# Mutating a minibinder against 3-dehydroquinate dehydratase

The target is 3-dehydroquinate dehydratase from the Terrabacteria group.

Target sequence: MTRILVLNGPNINILGRRNPGIYGVRTLDEVNRAISEKADTLGVDVSFYQSNLEGELIDRIQQSWGNIDGIVVNPGALTHYGYSLKDALIDAAVPVIEVHLGNIHAREEWRRHSVVADIARGQIAGFGWRSYTSAIEIIAGIIEEESFL

Starting binder: DVYDKVEEFIIPAGYFLYHLGFNIRSVSARPLDESTLVVEVVAPDNEEFRRYIEDYAASSPEVASLEEEEEGDRRIYRVYFRR

Predicted starting complex, target first:
Amino acid sequence: MTRILVLNGPNINILGRRNPGIYGVRTLDEVNRAISEKADTLGVDVSFYQSNLEGELIDRIQQSWGNIDGIVVNPGALTHYGYSLKDALIDAAVPVIEVHLGNIHAREEWRRHSVVADIARGQIAGFGWRSYTSAIEIIAGIIEEESFL
Amino acid sequence: DVYDKVEEFIIPAGYFLYHLGFNIRSVSARPLDESTLVVEVVAPDNEEFRRYIEDYAASSPEVASLEEEEEGDRRIYRVYFRR
């Protein structure tokens, strides 16, 4: 069974209490529930981790070595400066899709740059919680295709 | 819901690029007005993917129009969905 780690960076723990025009009204638990429902329909296993601390995100990735097949990551603000997280994602040696709830390309110029984008299989932004469920479906298909190689 | 239709577009487009040996650079969405959602796809400049997007836009009743722009070694596709 395909195993996907859904990783969320700083400030994602307070979804539902942030600007709803950018982040929507759903809490992180409600978003994770939608992801789990999508994963169930696809027959994939998902696990969730969120931290405000880059080092904890790195540790969680390392703890997953050999036990996950892909990562869907919303790095939060680490998108723009989280080079240590980027290296941890590279070292995990599994497909990575980067997601954002809001459209980072429609905001300040510094938010448009992602240090993760060049090692990810793609970036999905601005679809709210559907950024995650779309990513889960795409990454599950990529993993399945690569298992036949 | 227009976002459900957008999801139905994004997933096959992602697979198409993957099968061509490319990664999608980004996909983003923004409301343009009460009747239109703009989905912006940034991808490598590739003729097969370009034809795929153009065929999708031409055959999909939920798509009002498609705009394309070259940007260096990439191509930007703006797909205008009816809300």

Every structure and binding effect described here is predicted by computation, not measured.

## 1. I24M

Binder Ile24 lies in the first strand, with no contacts to assign because the starting design cannot be placed reliably on the target. Methionine here is predicted to be beneficial, and the mutant becomes the running best.

Met24 makes a backbone hydrogen bond with target Arg121 and rests against Ile124. Its flexible, unbranched side chain may help the strand settle against the target.

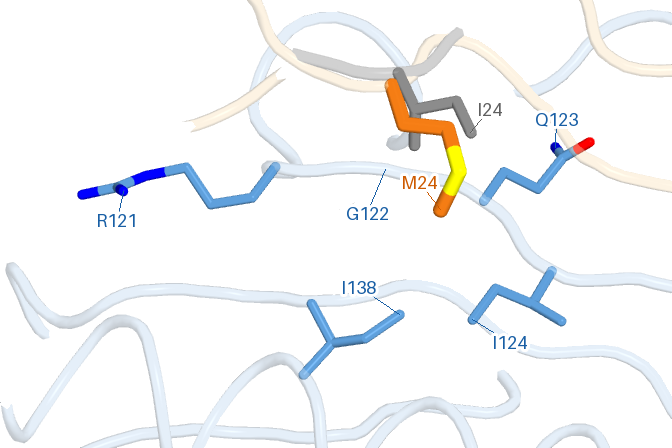
I24M beside target Arg121, Gly122, Gln123, Ile124 and Ile138, with the old side chain gray, the new one orange and target residues blue. The close-ups each come from a single predicted structure, whose polar contacts are dashed; the text counts only contacts that most of the models share.

## 2. A29V

Further along that strand, binder Ala29 touches target Phe127 and hydrogen-bonds through its backbone to Asn103 and Ala125. Predicted affinity rises with valine, which is carried forward.

Val29 keeps the Ala125 and Phe127 contacts but drops the Asn103 bond. Binder Glu7 trades a hydrogen bond to target Ser134 for Phe127 contact and a salt bridge with Arg130, while binder Val27 and Val39 leave Phe127. Valine favors strands and offers more nonpolar surface, which may seat the binder better around this ring.

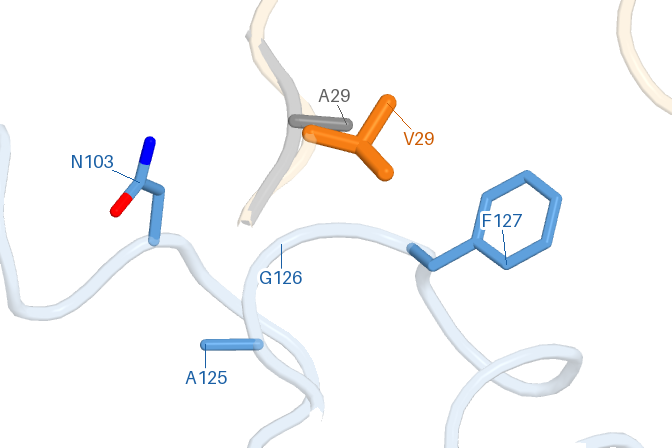
A29V with target Asn103, Ala125, Gly126 and Phe127.

## 3. S26K

Binder Ser26, also in the first strand, lies against target Gln123. Lysine is predicted to be strongly deleterious, so serine stays.

The mutant has no dependable placement on the target. A long, positive side chain may be hard to accommodate where the strand runs so close to the target.

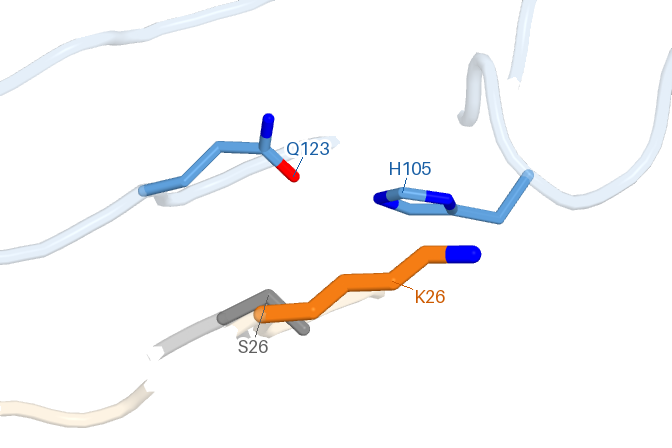
S26K laid onto the earlier design's pose, near target His105 and Gln123.

## 4. Y3F, I10L and R25E

In the binder's first helix, Tyr3 contacts target Phe127 and Arg130, and Ile10 contacts Phe127. Binder Arg25, in the first strand, only grazes target Gly122 and Gln123. With all three mutated, predicted affinity falls sharply, and none is kept.

Again no reliable complex emerges. The lost hydroxyl, the reshaped hydrophobic side chain and the charge reversal cannot be judged separately.

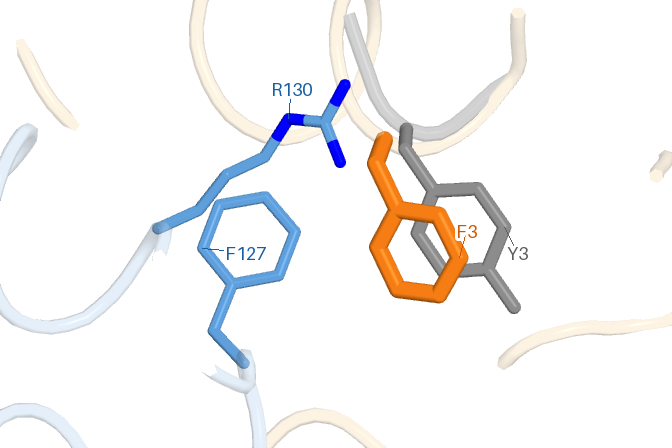
Y3F laid onto the earlier design's pose, with target Phe127 and Arg130.

## 5. E7D, N23E and S26G

Binder Glu7, in the first helix, touches target Phe127 and pairs with Arg130, though it also sits near the like-charged Glu137. Binder Asn23, in a loop, hydrogen-bonds to the backbone of target Ala120 and leans on Arg121, while the strand's Ser26 meets target Gln123. The combination is predicted to be highly deleterious and is dropped.

The binder adopts a different pose: Asp7 brushes target Asn11, Ala77 and Arg111, Glu23 meets target Tyr83, and Gly26 has no lasting contact. Altering several contacts at once probably undermines the original arrangement.

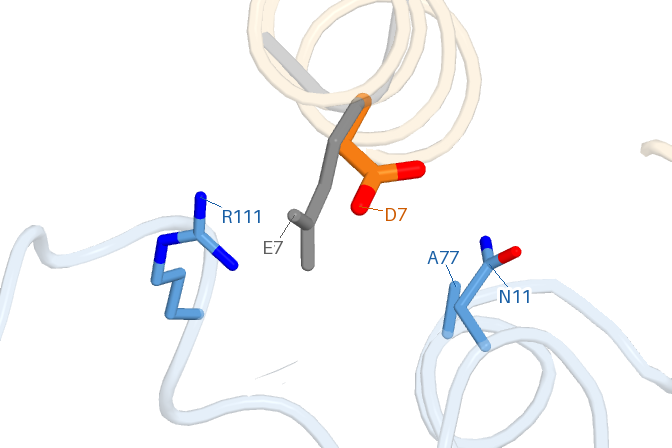
E7D with the old binder laid onto the new pose, near target Asn11, Ala77 and Arg111.

## 6. Y3H, Y15L and V27A

Along the binder's first helix, Tyr3 meets target Phe127 and Arg130, and Tyr15 lies over target Gly141. In the strand, binder Val27 pairs its backbone with target Gln123 and Ala125. Predicted affinity rises, and this mutant takes over as the running best.

His3 and Ala27 preserve the old contacts, and Leu15 reaches target Ile138 as well as Gly141. Binder Met24 loses its contacts with target Gly122 and Ile124. Leucine may suit the nonpolar helix surface better than tyrosine, but the gain belongs to the set.

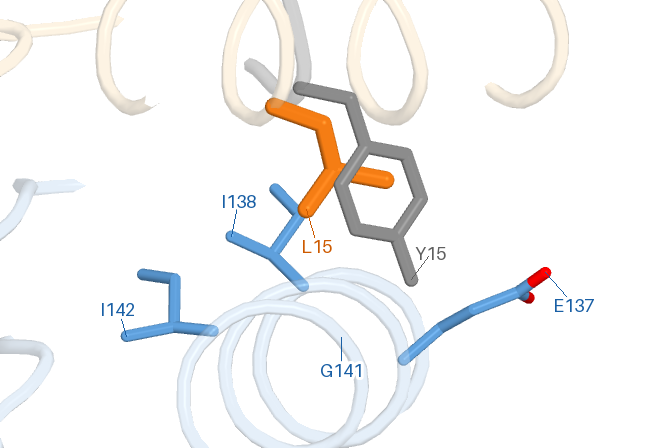
Y15L with target Glu137, Ile138, Gly141 and Ile142.

## 7. G14A and I53V

Neither Gly14 in the binder's first helix nor Ile53 in its second has a persistent target contact. The pair of mutations is predicted to be beneficial, and both are retained.

Ala14 now touches target Ile138, while Val53 still makes no steady contact. Binder Arg25 gains a backbone bond with target Gln123 as Met24 loses one with target Arg121. Alanine plausibly steadies the helix and fills a small hydrophobic gap, although Val53 could also contribute through the fold.

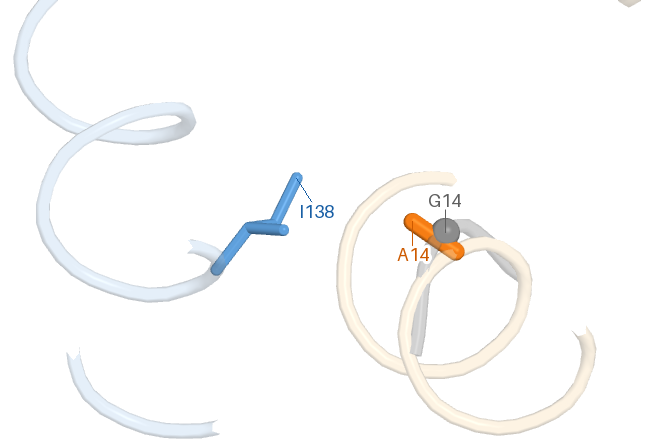
G14A next to target Ile138.

## 8. D1S

At the binder's N-terminus, Asp1 forms a salt bridge with target Arg130. Serine brings a large fall in predicted affinity, leaving the running best unchanged.

Ser1 only skims Arg130, and binder His3 and Glu7 both lose contact with target Phe127. The negative charge appears to hold this end of the helix in place, something a neutral hydroxyl does poorly.

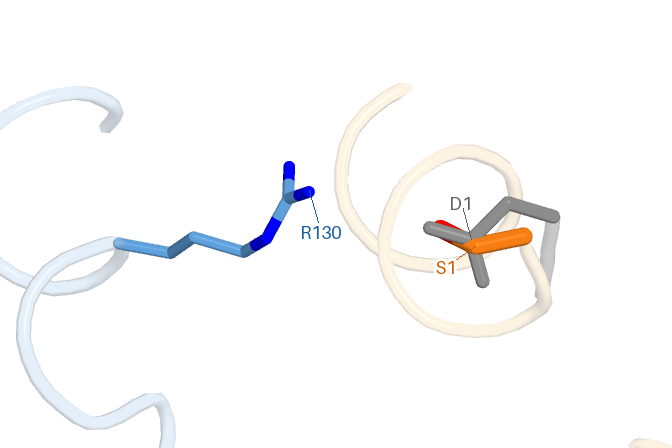
D1S next to target Arg130.

## 9. Y18H and H19R

Near the end of the binder's first helix, Tyr18 lies against target Ile142, Glu145 and Glu146 and hydrogen-bonds to Glu146. Binder His19 has only a glancing contact with Glu145. Predicted affinity rises with the double mutation, giving a new running best.

His18 keeps contact with Ile142 and Glu146, and Arg19 forms a salt bridge with Glu145. Binder Asn23 bonds to the target's Ala120 backbone, and Met24 pairs with target Arg121 and Gln123, replacing Arg25 at the latter. A long cation suits this acidic patch and may explain the gain, though it is not tested alone.

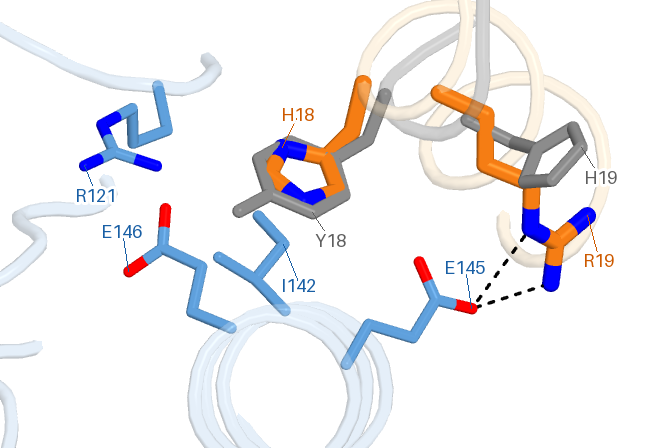
Y18H and H19R with target Arg121, Ile142, Glu145 and Glu146.

## 10. K5E and L32D

Binder Lys5, in the first helix, and Leu32, in the first strand, have no steady target contacts. Making both acidic is predicted to be severely deleterious, so neither mutation is kept.

The new residues make no steady contacts either, yet binder Glu7 leaves target Phe127 and Arg130 for a salt bridge with target Lys38. The mutated sites' own contacts do not explain the result; an indirect effect on the binder's fold or charge distribution is possible.

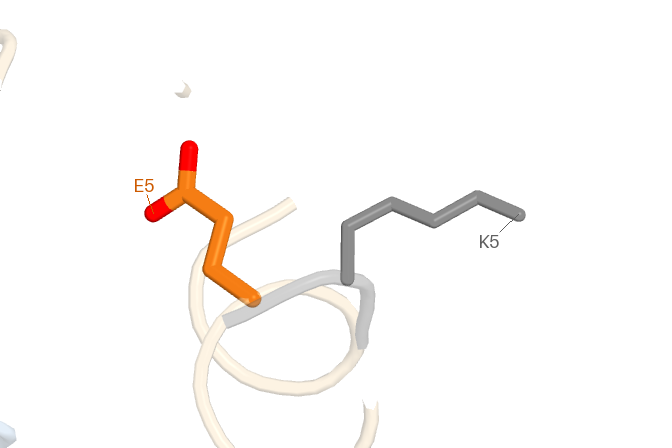
K5E, with no target residue close enough to be drawn.

## 11. E7K and S28P

The binder's helical Glu7 rests on target Phe127 and Arg130, forming a salt bridge with the arginine. Binder Ser28, in the strand, lightly touches target Asn103, His105 and Ala125. Predicted affinity falls steeply, and the running best stands.

Lys7 keeps Phe127 and pairs with target Glu137 instead, but approaches the like-charged Lys38. Pro28 meets target His105, and binder Leu15 loses target Ile138. Either the lost Arg130 bridge or proline's distortion of the strand could be responsible.

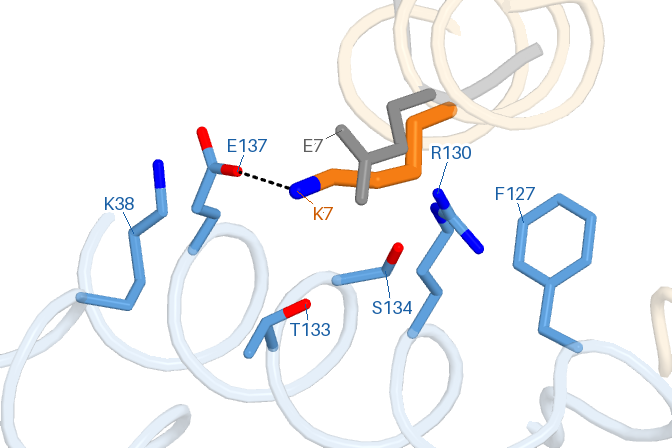
E7K among target Lys38, Phe127, Arg130, Thr133, Ser134 and Glu137.

## 12. L15N

In the first helix, binder Leu15 covers target Ile138 and Gly141. Asparagine is predicted to be strongly deleterious, and leucine remains.

Asn15 hardly reaches Ile138. Binder Asn23 and Met24 also lose their hydrogen bonds to the target backbone, although binder Ser28 and Val29 gain contacts. A short polar amide probably covers this nonpolar patch poorly, letting the binder shift.

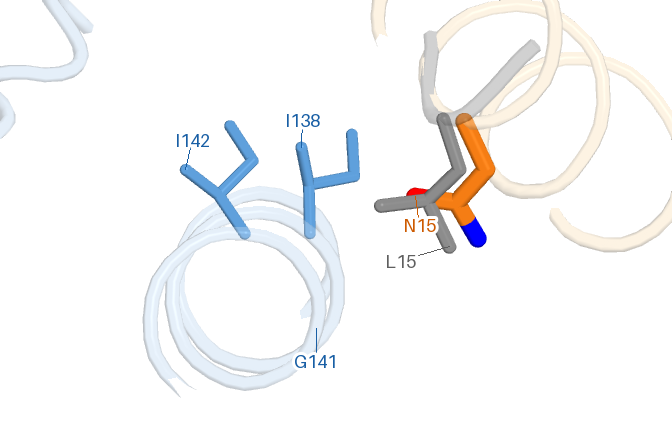
L15N with target Ile138, Gly141 and Ile142.

## 13. V6I

Binder Val6, early in the first helix, sits against target Phe127. Isoleucine is predicted to be neutral and is not adopted.

Ile6 makes the same contact, and binder Ser28 settles against target Ala125. Valine seems to supply enough hydrophobic surface already.

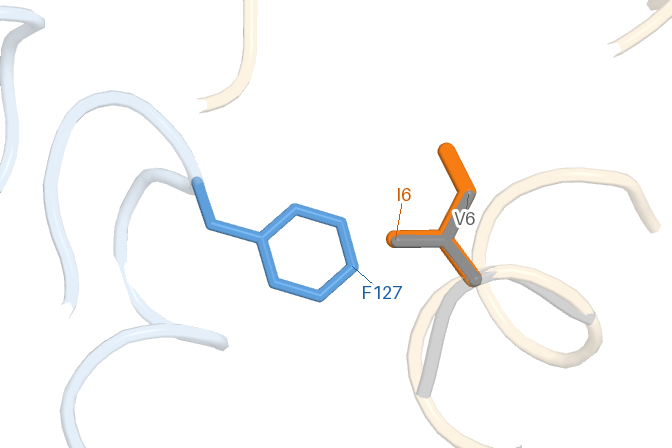
V6I next to target Phe127.

## 14. N23S

The binder's loop residue Asn23 hydrogen-bonds to the backbone of target Ala120 and touches Arg121. With serine, predicted affinity is essentially unchanged, so the running best keeps asparagine.

Ser23 reproduces both interactions, suggesting that either small, uncharged hydrogen-bonding side chain can serve.

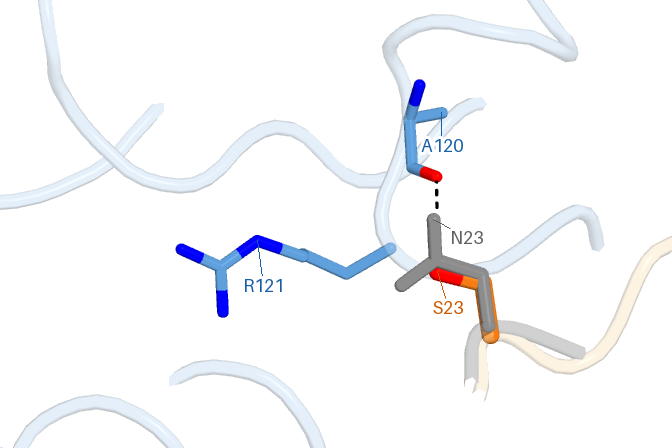
N23S with target Ala120 and Arg121.

## 15. V6T and E7R

In the binder's first helix, Val6 and Glu7 both touch target Phe127, and Glu7 also pairs with Arg130. Predicted affinity falls, and the mutant is set aside.

Thr6 retains only a faint Phe127 contact. Arg7 reaches target Ser134 and forms a salt bridge with Glu137, but puts positive charge beside Arg130. Binder His3 loses Phe127, and Asn23 and Met24 lose hydrogen bonds. Poorer coverage of the ring and charge repulsion may both contribute.

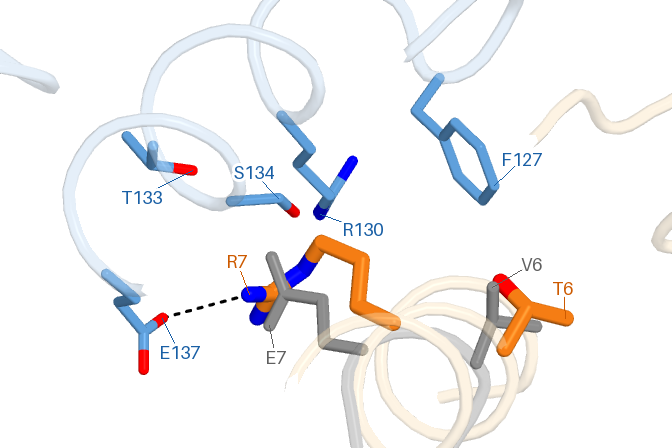
E7R and V6T with target Phe127, Arg130, Thr133, Ser134 and Glu137.

## 16. L15M

Binder Leu15 lies between the helices, against target Ile138 and Gly141. The change to methionine is predicted to be neutral, and leucine stays.

Met15 keeps both contacts and extends to target Ile142. Given the asparagine result, nonpolar coverage seems to matter more here than extra reach.

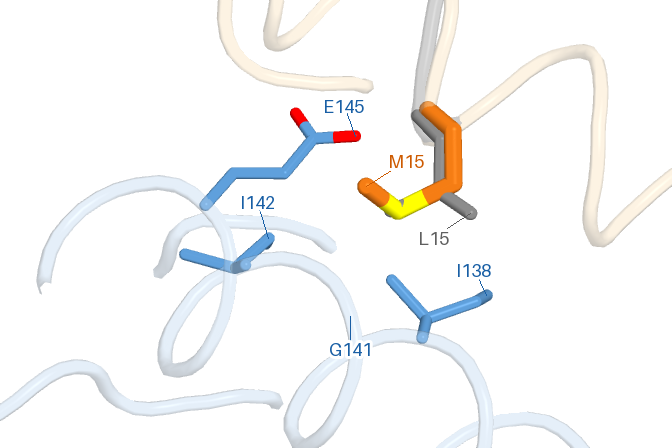
L15M with target Ile138, Gly141, Ile142 and Glu145.

## 17. I11W and N23D

Binder Ile11, midway along the first helix, nestles against target Ser134, Glu137 and Ile138. The binder's loop Asn23 contacts target Ala120 and Arg121. Together the mutations cause a large fall in predicted affinity and are discarded.

No trustworthy pose remains. Tryptophan may be too bulky between the helices, and aspartate cannot donate a side-chain hydrogen bond as asparagine and serine can. Either could be the cause.

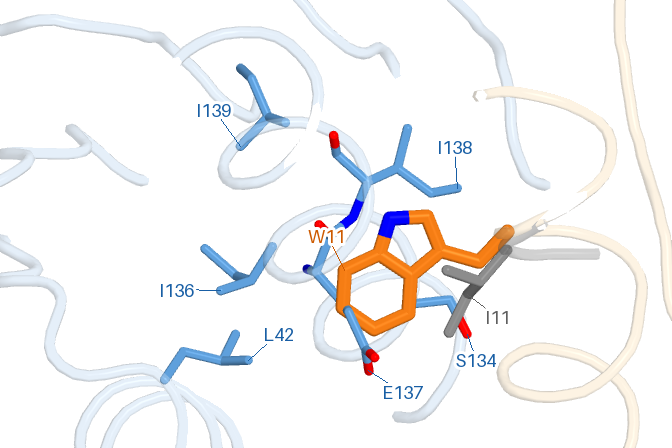
I11W laid onto the earlier design's pose, with target Leu42, Ser134, Ile136, Glu137, Ile138 and Ile139.

## The overall best design

Mutant 9 is the overall best, carrying Y3H, G14A, Y15L, Y18H, H19R, I24M, V27A, A29V and I53V. It is predicted to bind far better than the starting design, with a confidently modelled interface.

Final binder: DVHDKVEEFIIPAALFLHRLGFNMRSASVRPLDESTLVVEVVAPDNEEFRRYVEDYAASSPEVASLEEEEEGDRRIYRVYFRR

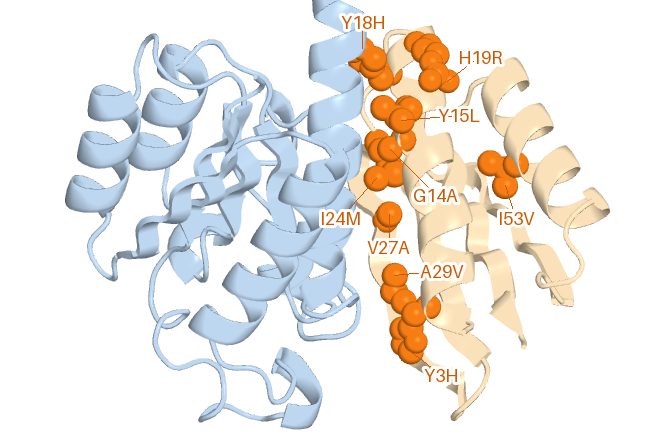
The whole final complex, with the target pale blue, the binder pale orange and side chains that differ from the start as orange spheres.

## What this target wants from a binder

The predictions favor a strand and a helix working together. Binder Met24, Ala27 and Val29 pair their backbones with target Arg121, Gln123 and Ala125. Methionine at 24 and valine at 29 each help individually, and a small, uncharged hydrogen-bond donor, asparagine or serine, suits position 23.

Nonpolar side chains are favored in the middle of the interface. Binder Val6 (or isoleucine) and Val29 join His3 around target Phe127. Binder Ile11, Ala14 and Leu15 (or methionine) cover target Ile138, with His18 against Ile142.

At the helix ends, the predictions favor complementary charges: binder Asp1 and Glu7 against target Arg130, and binder Arg19 against target Glu145.

The clearest things to avoid are serine in place of Asp1, asparagine at 15 and lysine at 26. Positive charge at 7, tryptophan at 11, acids at 23 and proline at 28 are also suspect, but each appears only alongside other mutations. Even positions away from the interface need care, since making 5 and 32 acidic together sharply lowers predicted affinity.